The target is a bacterial DUF4160 domain-containing protein: MPTVLREGPYRFYWYSHEPGEPPHVHVDHGDHSAKFWLRPVALARNIGYSAQDLRRIRRIVEARQQDLLEAWHGYFGSERR

The starting antibody Fv, numbered sequentially along each chain, is: VH: QVQLQESGPGLVKPSETLSLTCTVSGFSIRETAWHWVRQAPGKGLEWLGVINYDGNTKYNTPFTSRLTISVDTSKNQFSLKLSSVTAADTAVYYCARLGYIRGSHWGQGTLVTVSS VL: EIVLTQSPDFQSVTPKEKVTITCRASQSVDSYLHWYQQKPDQSPKLLIKHATELQSGIPSRFSGSGSGTDFTLTINSLEAEDAATYYCQQNRGLVSTFGQGTKLEIK

Folding the sequences together gives this model.
């Protein structure tokens, strides 16, 4: 599960194999995990994060959206050959 | 191996419009954001603006009335138009992808001279 | 608008010495501060990303530190090939800015 970005306590990553899903990122901290869509930015799944944590994470994802999209398509686009 | 290449006239007359195109290869321009940066001779880097994947733009404040950035997805190109140029607009113009997660990518730069 | 102010503007240095360049942001950019090297007639080259992360292919003598508003680029044993102009860049959001640059020359 490659790490794409670390910001504060959060690890942003995706699984190395993503069959057919739209661009997204997983976000872990301790026992907490979330999934965010990137196009547009939207929460897909939350395991344990408070509303305050989700707001912080959303701000990070929104601020990094273009970088994350580029990294997604660079990673999964090259692997689809 | 994303590659960017600037093209356009190297000489523009004062009061006319500077027009440049960046051709992107190795990556679809619809998938991220793309930037223009310039550098006047002997001066520092100056960020001009960005066009996002959805076509929305942001421009550096001094250029909001003169600058237009646009895309042509069929040619995998994005473009810069800077109107009403003066000698102060003489610079090397770069197109760039200014992300950091996978690094950044820059064109080689093209000198545009504003002169009569 | 976030203004980045570098120091010094210019430094003449002897090979093998340690060089420190600073960048101060007018408001917090968290860790979204990056360092570029530019040699004459070349495009800028990314050295350090996300304040502290060494870009692939960059020599380990380069390092970055800081967060928030105060950042430092360090070259721990200057080589002749490091003579260049260095810029900090922030991209906390979609709008980006560059510092004014720091020119390093070899004595």
């Amino acid at each position: 599960m490659p790490t794409v970005l670390r910001e504060g306590p959060y690890r942003f990553y995706w699984y190395s194999h993503e069959p057919g899903e739209p661009p997204h990122v997983h976000v872990d901290h301790g026992d907490h995990s979330a999934k965010f869509w990137l196009r547009p930015v939207a929460l897909a799944r939350n395991i344990g994060y408070s509303a305050q944590d989700l707001r912080r994470i959303r701000r990070i994802v929104e601020a990094r959206q273009q970088d994350l999209l580029e990294a997604w398509h660079g990673y999964f686009g090259s692997e689809r050959r | 191996q994303v590659q960017l290449q600037e093209s356009g006239p190297g000489l523009v007359k004062p009061s006319e419009t500077l027009s440049l195109t960046c051709t992107v290869s190795g990556f679809s321009i619809r998938e991220t954001a793309w930037h223009w940066v310039r550098q006047a001779p002997g001066k520092g880097l100056e960020w001009l603006g960005v066009i996002n994947y959805d076509g929305n733009t942001k421009y550096n404040t001094p250029f909001t009335s003169r600058l237009t950035i646009s895309v042509d997805t069929s040619k995998n190109q994005f473009s810069l138009k800077l109107s009403s140029v003066t000698a102060a607009d003489t610079a090397v113009y770069y197109c760039a992808r200014l992300g950091y997660i996978r690094g950044s990518h820059w064109g080689q730069g093209t000198l545009v001279t504003v002169s009569s | 608008e976030i203004v980045l102010t570098q120091s010094p503007d210019f430094q003449s240095v002897t090979p093998k010495e340690k060089v420190t360049i600073t960048c101060r942001a007018s408001q917090s950019v968290d860790s979204y501060l990056h360092w570029y090297q530019q040699k004459p007639d070349q495009s800028p080259k990314l050295l350090i990303k996300h304040a502290t992360e060494l870009q692939s292919g960059i020599p380990s003598r380069f390092s970055g530190s800081g967060s928030g508003t105060d950042f430092t680029l360090t070259i721990n044993s200057l080589e002749a090939e490091d003579a260049a102009t260095y810029y900090c860049q922030q991209n906390r959001g979609l709008v980006s800015t560059f510092g004014q640059g720091t020119k390093l020359e070899i004595k």

Every structure and change in binding described here comes from prediction, not measurement.

True or false: VL D30L+Y32F strengthens predicted binding? VL Asp30 sits near the like-charged target Glu7, while VL Tyr32 hydrogen-bonds to that glutamate and packs against it and target Arg64. False; predicted binding weakens, and no reliable pose emerges. Losing the hydroxyl may outweigh any relief from repulsion.

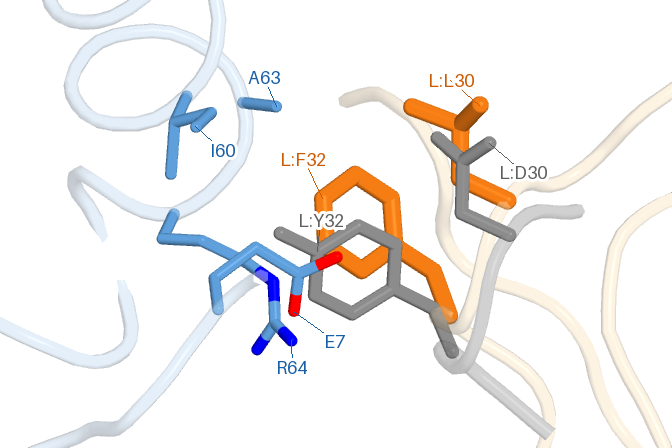
VL D30L+Y32F is shown near target Glu7 and Arg64, with old side chains gray, new ones orange and target residues blue. Throughout, dashed lines are the polar contacts of just the one model drawn; the text counts only contacts that most of the models share.

Would I regret ordering VH Y53G + VL L94F? VH Tyr53 lies against target Arg39, Gln65 and Leu69 and hydrogen-bonds to the glutamine; VL Leu94 touches target Gln66. Probably; predicted binding is far worse, with no dependable pose. Glycine plausibly leaves a gap where the ring was, though either mutation could contribute.

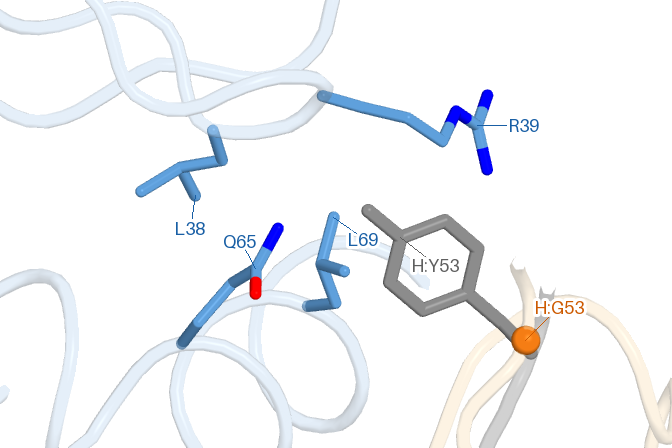
VH Y53G is shown with target Arg39, Gln65 and Leu69.

Is modelled binding impaired by VH R102H + VL N91W? VH Arg102 rests on target Glu70, Ala71 and Gly74, and VL Asn91 hydrogen-bonds to target Arg64. Yes, it is predicted to be, and the pose is uncertain. Tryptophan may be too bulky for this polar spot, but its effect is not isolated.

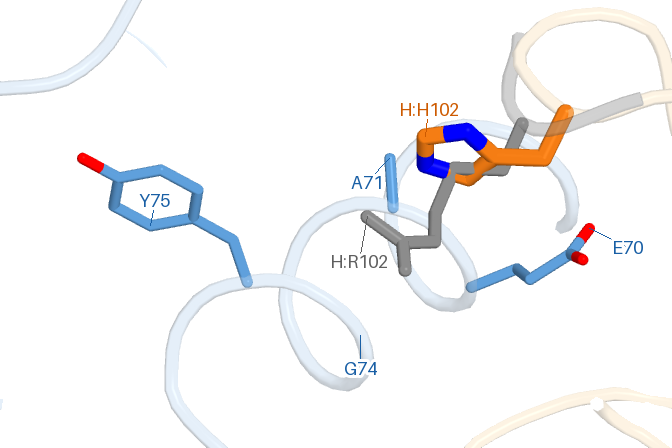
VH R102H is shown with target Glu70, Ala71 and Gly74.

True or false: VH R30I+Y100R improves predicted binding? The VH Arg30 backbone hydrogen-bonds to target Arg39. VH Tyr100 nestles among target Leu5, Arg64 and Asp67, its backbone bonding to the aspartate. False; computed binding is much weaker, without a convincing pose. One possible cause is replacing an aromatic ring with a positive charge beside target Arg64.

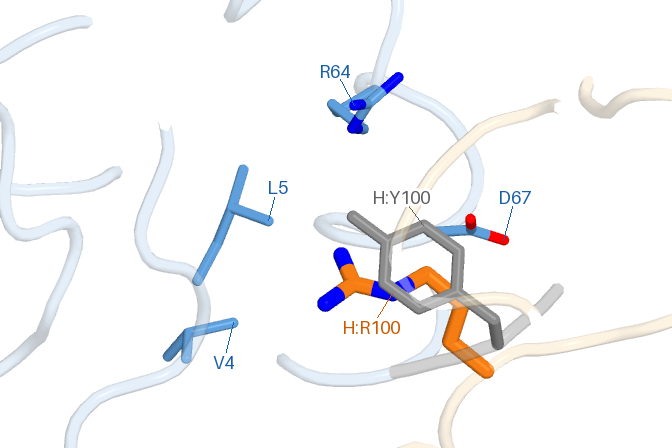
VH Y100R is shown with target Leu5, Arg64 and Asp67.

Is VH R102S + VL Y32N an order I'd regret? It replaces the arginine lying along target Glu70, Ala71 and Gly74 and the tyrosine bonded to target Glu7. Probably; modelled binding worsens, and the placement is unresolved. Both replacements are smaller, so lost packing is a reasonable guess.

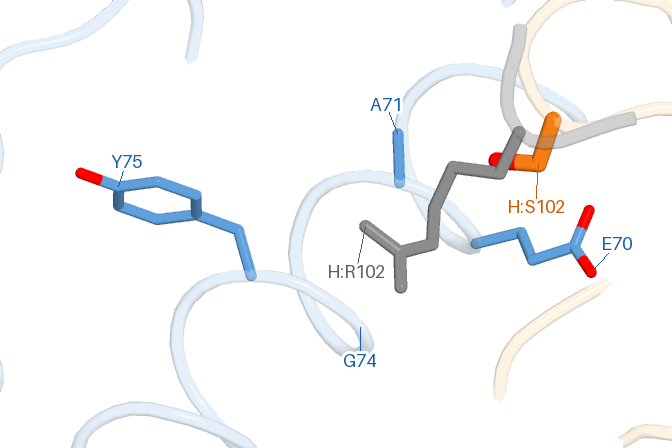
VH R102S is shown with target Glu70, Ala71 and Gly74.

Does VH G99P, at a glycine that only grazes target Asp67, impair computed binding? Yes, predicted binding falls, and no clear pose results. So faint a contact explains little; proline may restrict the shape of CDR-H3.

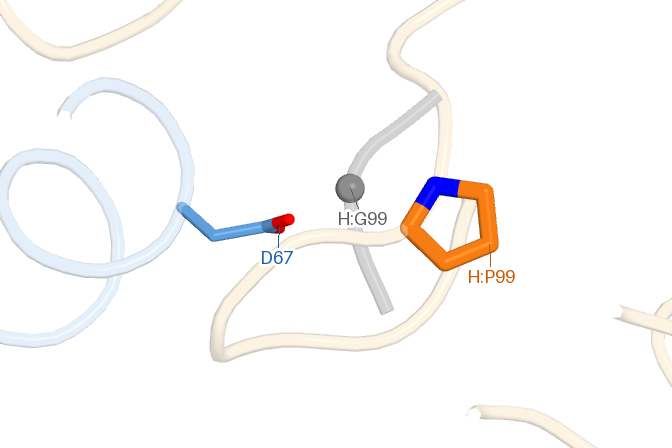
VH G99P is overlaid on the earlier design's pose beside target Asp67.

True or false: VH R102N + VL Y32Q strengthens modelled binding? The arginine meets the target helix around Ala71, and the tyrosine meets target Glu7 and Arg64. False; predicted binding drops sharply, leaving no trustworthy pose. Glutamine can hydrogen-bond but may not reproduce the ring's reach and packing, although the VH mutation could share the blame.

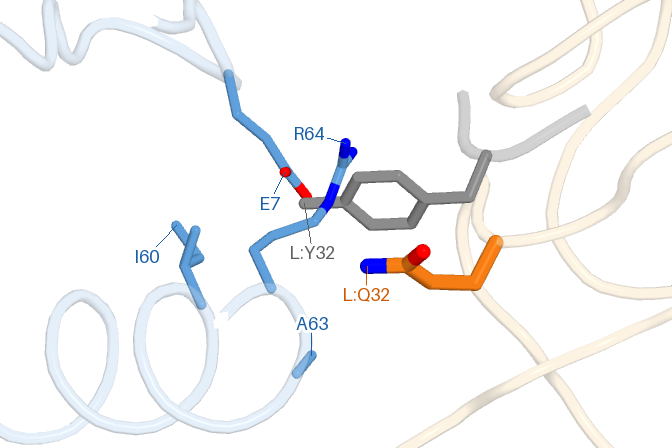
VL Y32Q is shown with target Glu7 and Arg64.

Would I regret VL R92Y, where the arginine's backbone hydrogen-bonds to target Arg64? Not really; predicted binding is about the same, and the starting design remains the running best. Tyrosine keeps that bond, though VL His50 loses its own to target Glu7. A contact made through the backbone probably depends little on the side chain.

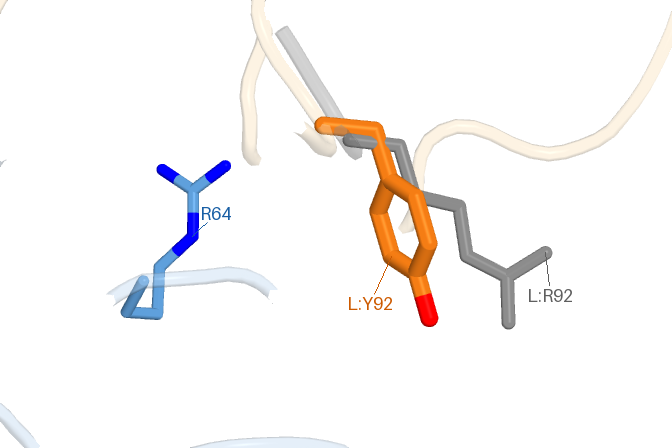
VL R92Y is shown with target Arg64.

Is predicted binding impaired by VL L94F alone, replacing the leucine against target Gln66? Yes, computed binding declines, and the complex has no well-defined arrangement. The rigid, larger ring may fit poorly here, so the earlier loss with VH Y53G cannot be assigned wholly to glycine.

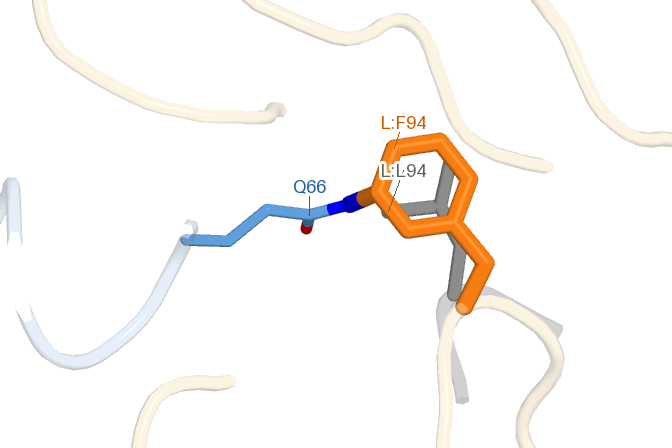
VL L94F is shown with target Gln66.

True or false: VH E31D+R102Q strengthens computed binding? VH Glu31 forms a salt bridge with target Arg39 and a hydrogen bond with target His73; VH Arg102 touches target Glu70, Ala71 and Gly74. True, predicted binding improves, and this candidate becomes the running best.

VH Asp31 keeps the bridge and packs against target His73, but now hydrogen-bonds to target Ser78. VH Gln102 still touches target Glu70 and Ala71, and VH Thr32 gains a bond to that glutamate, while some packing elsewhere is lost. The shorter side chains may seat the loops better, but neither earns separate credit.

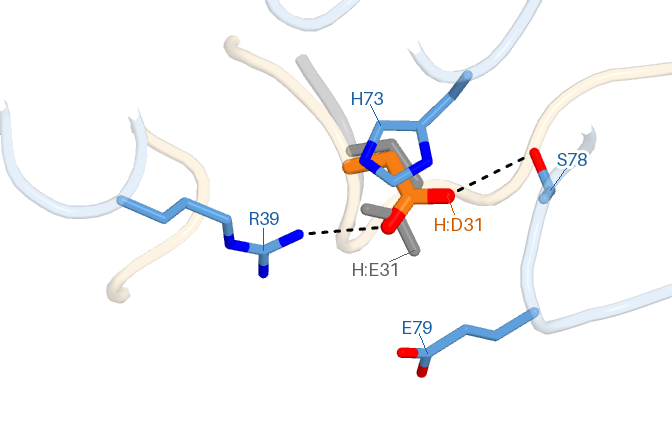
VH E31D is shown with target Arg39, His73 and Ser78.

Would I regret ordering VH A33L + VL N91R? VH Ala33 touches target Gln66, and VL Asn91 hydrogen-bonds to target Arg64. Probably; predicted binding gets worse. The leucine reaches target Gln65, Gln66 and Leu69, and the arginine bonds to target Gln66. However, the pose shifts and VH Asp31 loses its salt bridge, suggesting that the added bulk displaces existing contacts.

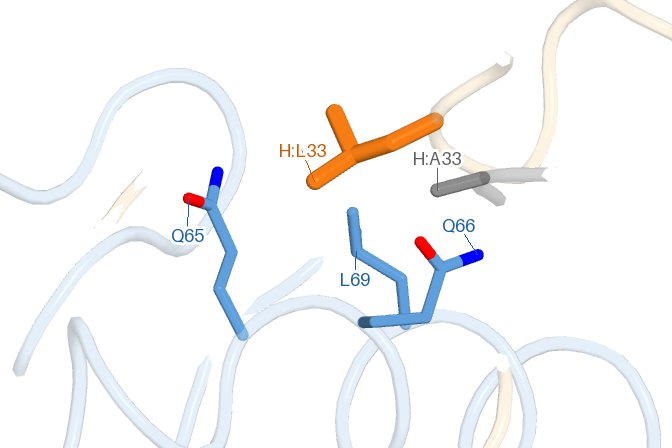
VH A33L is shown with target Gln65, Gln66 and Leu69.

Is predicted binding impaired by VH I101L? The isoleucine contacts target Val4 and Asp67, with a backbone hydrogen bond to the latter. Not at all; modelled binding is enhanced, and the mutation is carried forward. Leucine lies against target Leu5 and Asp67. The VH Ala33 backbone gains a bond to target Gln66 and VL His50 engages target Arg64 and Asp67, although VH Gln102 loses its packing. The different branching may let neighbouring loops settle more favorably.

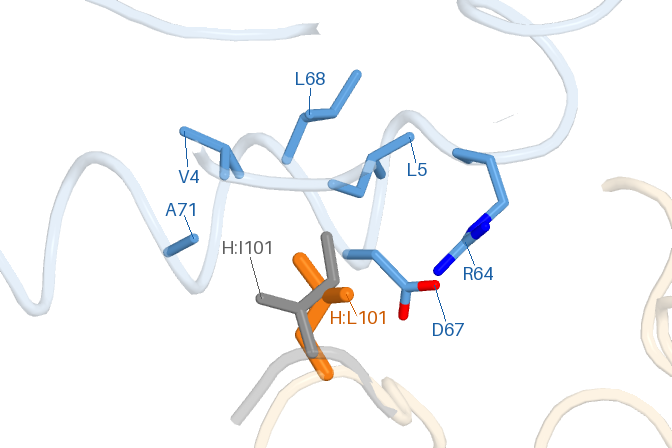
VH I101L is shown with target Val4, Leu5 and Asp67.

True or false: VH R97W + VL Y32L improves modelled binding? VH Arg97 makes a salt bridge to target Glu70; VL Tyr32 bonds to target Glu7 and touches target Ala63 and Arg64. False; predicted binding is far weaker, and no credible pose appears. Both target glutamates would lose a polar partner, a likely cause.

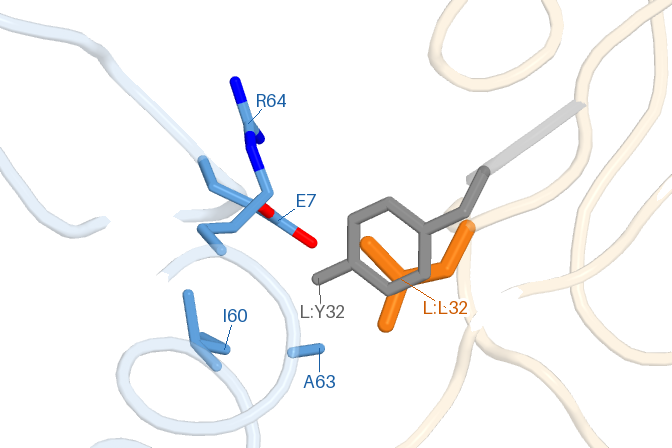
VL Y32L is shown with target Glu7, Ala63 and Arg64.

Is VH D31S something I'd regret ordering? The aspartate pairs with target Arg39, touches target His73 and hydrogen-bonds to target Ser78. Probably; binding is expected to weaken. Serine keeps only the histidine contact, and VH Ala33 loses its backbone bond to target Gln66. A small neutral residue apparently offers nothing in exchange for the salt bridge.

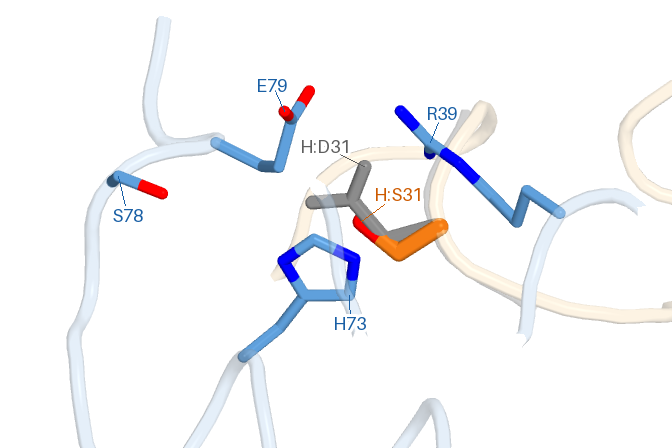
VH D31S is shown with target Arg39, His73 and Ser78.

Does VH D31Y+T32V impair computed binding? It replaces the aspartate paired with target Arg39 and the threonine hydrogen-bonded to target Glu70. Not at all; predicted binding improves, giving a new running best.

Those polar links disappear, leaving VH Tyr31 against target His73 and VH Val32 against target Leu69 and Glu70. Among other rearrangements, VH Asn52 gains a hydrogen bond to target Gln66 and VH Arg97 adds a salt bridge to target Asp67. Nonpolar packing and these new bonds plausibly repay the losses, though the mutations' shares are unknown.

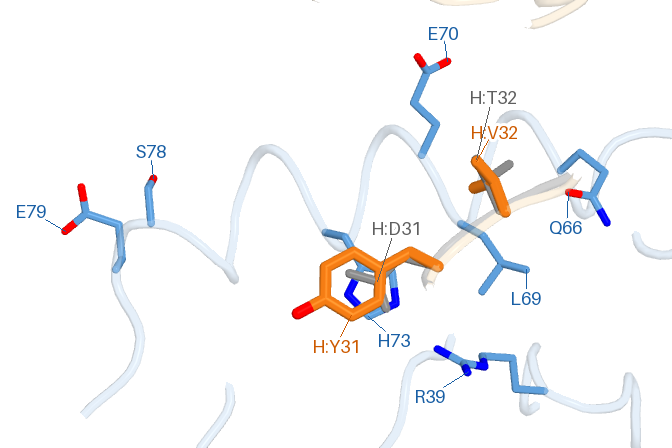
VH D31Y+T32V is shown with target Arg39, Leu69, Glu70 and His73.

True or false: VH R97N + VL Y32W strengthens predicted binding? VH Arg97 now bridges target Asp67 and Glu70, while VL Tyr32 bonds to target Glu7 and touches target Ala63. False; computed binding falls steeply, with no settled pose. Asparagine lacks the charge these acids seem to favor, and tryptophan may not fit the tyrosine's place.

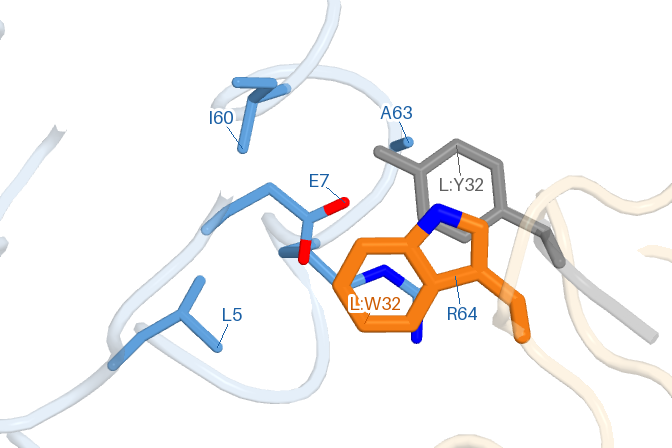
VL Y32W is shown with target Glu7, Ala63 and Arg64.

Would I regret ordering VH V32M+L101D? VH Val32 rests on target Leu69 and Glu70, and VH Leu101 on target Asp67. Probably; predicted binding is much worse. The antibody adopts a different pose, with the methionine against target Asp31, Ser33 and Ile47 and the new aspartate against target Ile47. Repulsion from target Asp67, crowding by methionine or both may disfavor the original site.

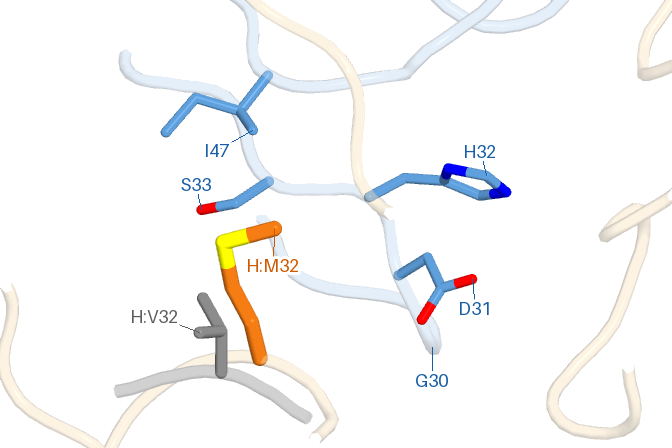
VH V32M is shown near target Asp31, Ser33 and Ile47, with the earlier binder overlaid on this candidate's pose.

Is modelled binding impaired by VH G99V+L101I? VH Gly99 just brushes target Asp67, which VH Leu101 touches and hydrogen-bonds through its backbone. Yes, predicted binding suffers. Valine contacts target Gln66, Asp67 and Glu70, but isoleucine lacks the backbone bond and VH Arg97 loses its bridge to target Asp67. Extra packing seems not to offset these losses.

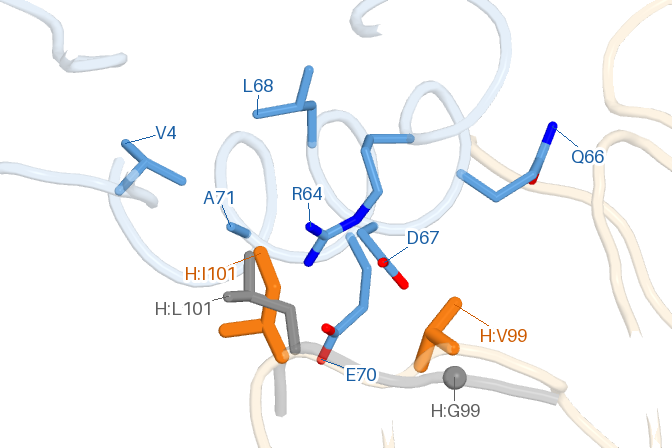
VH G99V+L101I is shown with target Gln66, Asp67 and Glu70.

The overall best carries VH E31Y+T32V+I101L+R102Q with VL unchanged, has a confidently modelled interface, and is predicted to bind far better than the start: VH: QVQLQESGPGLVKPSETLSLTCTVSGFSIRYVAWHWVRQAPGKGLEWLGVINYDGNTKYNTPFTSRLTISVDTSKNQFSLKLSSVTAADTAVYYCARLGYLQGSHWGQGTLVTVSS VL: EIVLTQSPDFQSVTPKEKVTITCRASQSVDSYLHWYQQKPDQSPKLLIKHATELQSGIPSRFSGSGSGTDFTLTINSLEAEDAATYYCQQNRGLVSTFGQGTKLEIK

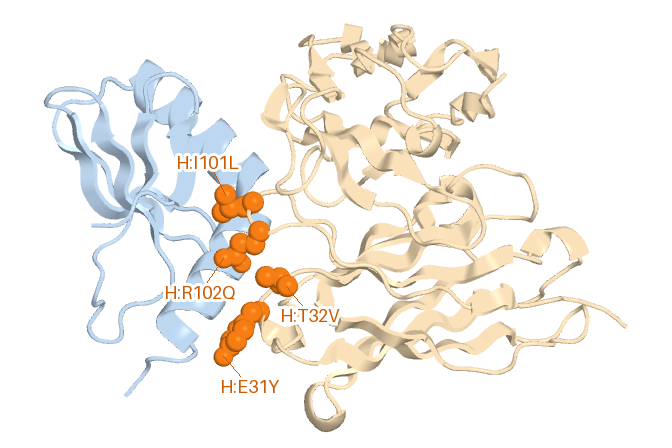
The final complex is shown with the target pale blue, the binder pale orange and side chains that differ from the start as orange spheres.

The predictions favor a binder that follows the target helix from Arg64 to His73. They favor a positive charge at VH 97 facing target Asp67 and Glu70, and tyrosines that both pack and hydrogen-bond at VH 53 and VL 32, facing target Gln65 and Glu7 respectively. Tyrosine and valine together suit VH 31 and 32, and glutamine is accommodated at VH 102. All of these preferences are inferred from paired mutations.

Single mutations support leucine over isoleucine at VH 101, glycine over proline at VH 99 and leucine over phenylalanine at VL 94, while VL 92 accepts arginine or tyrosine. The predictions argue against added bulk at VH 33 and VL 91 together, an acid beside target Asp67, and surrendering a salt bridge without gaining contacts in return.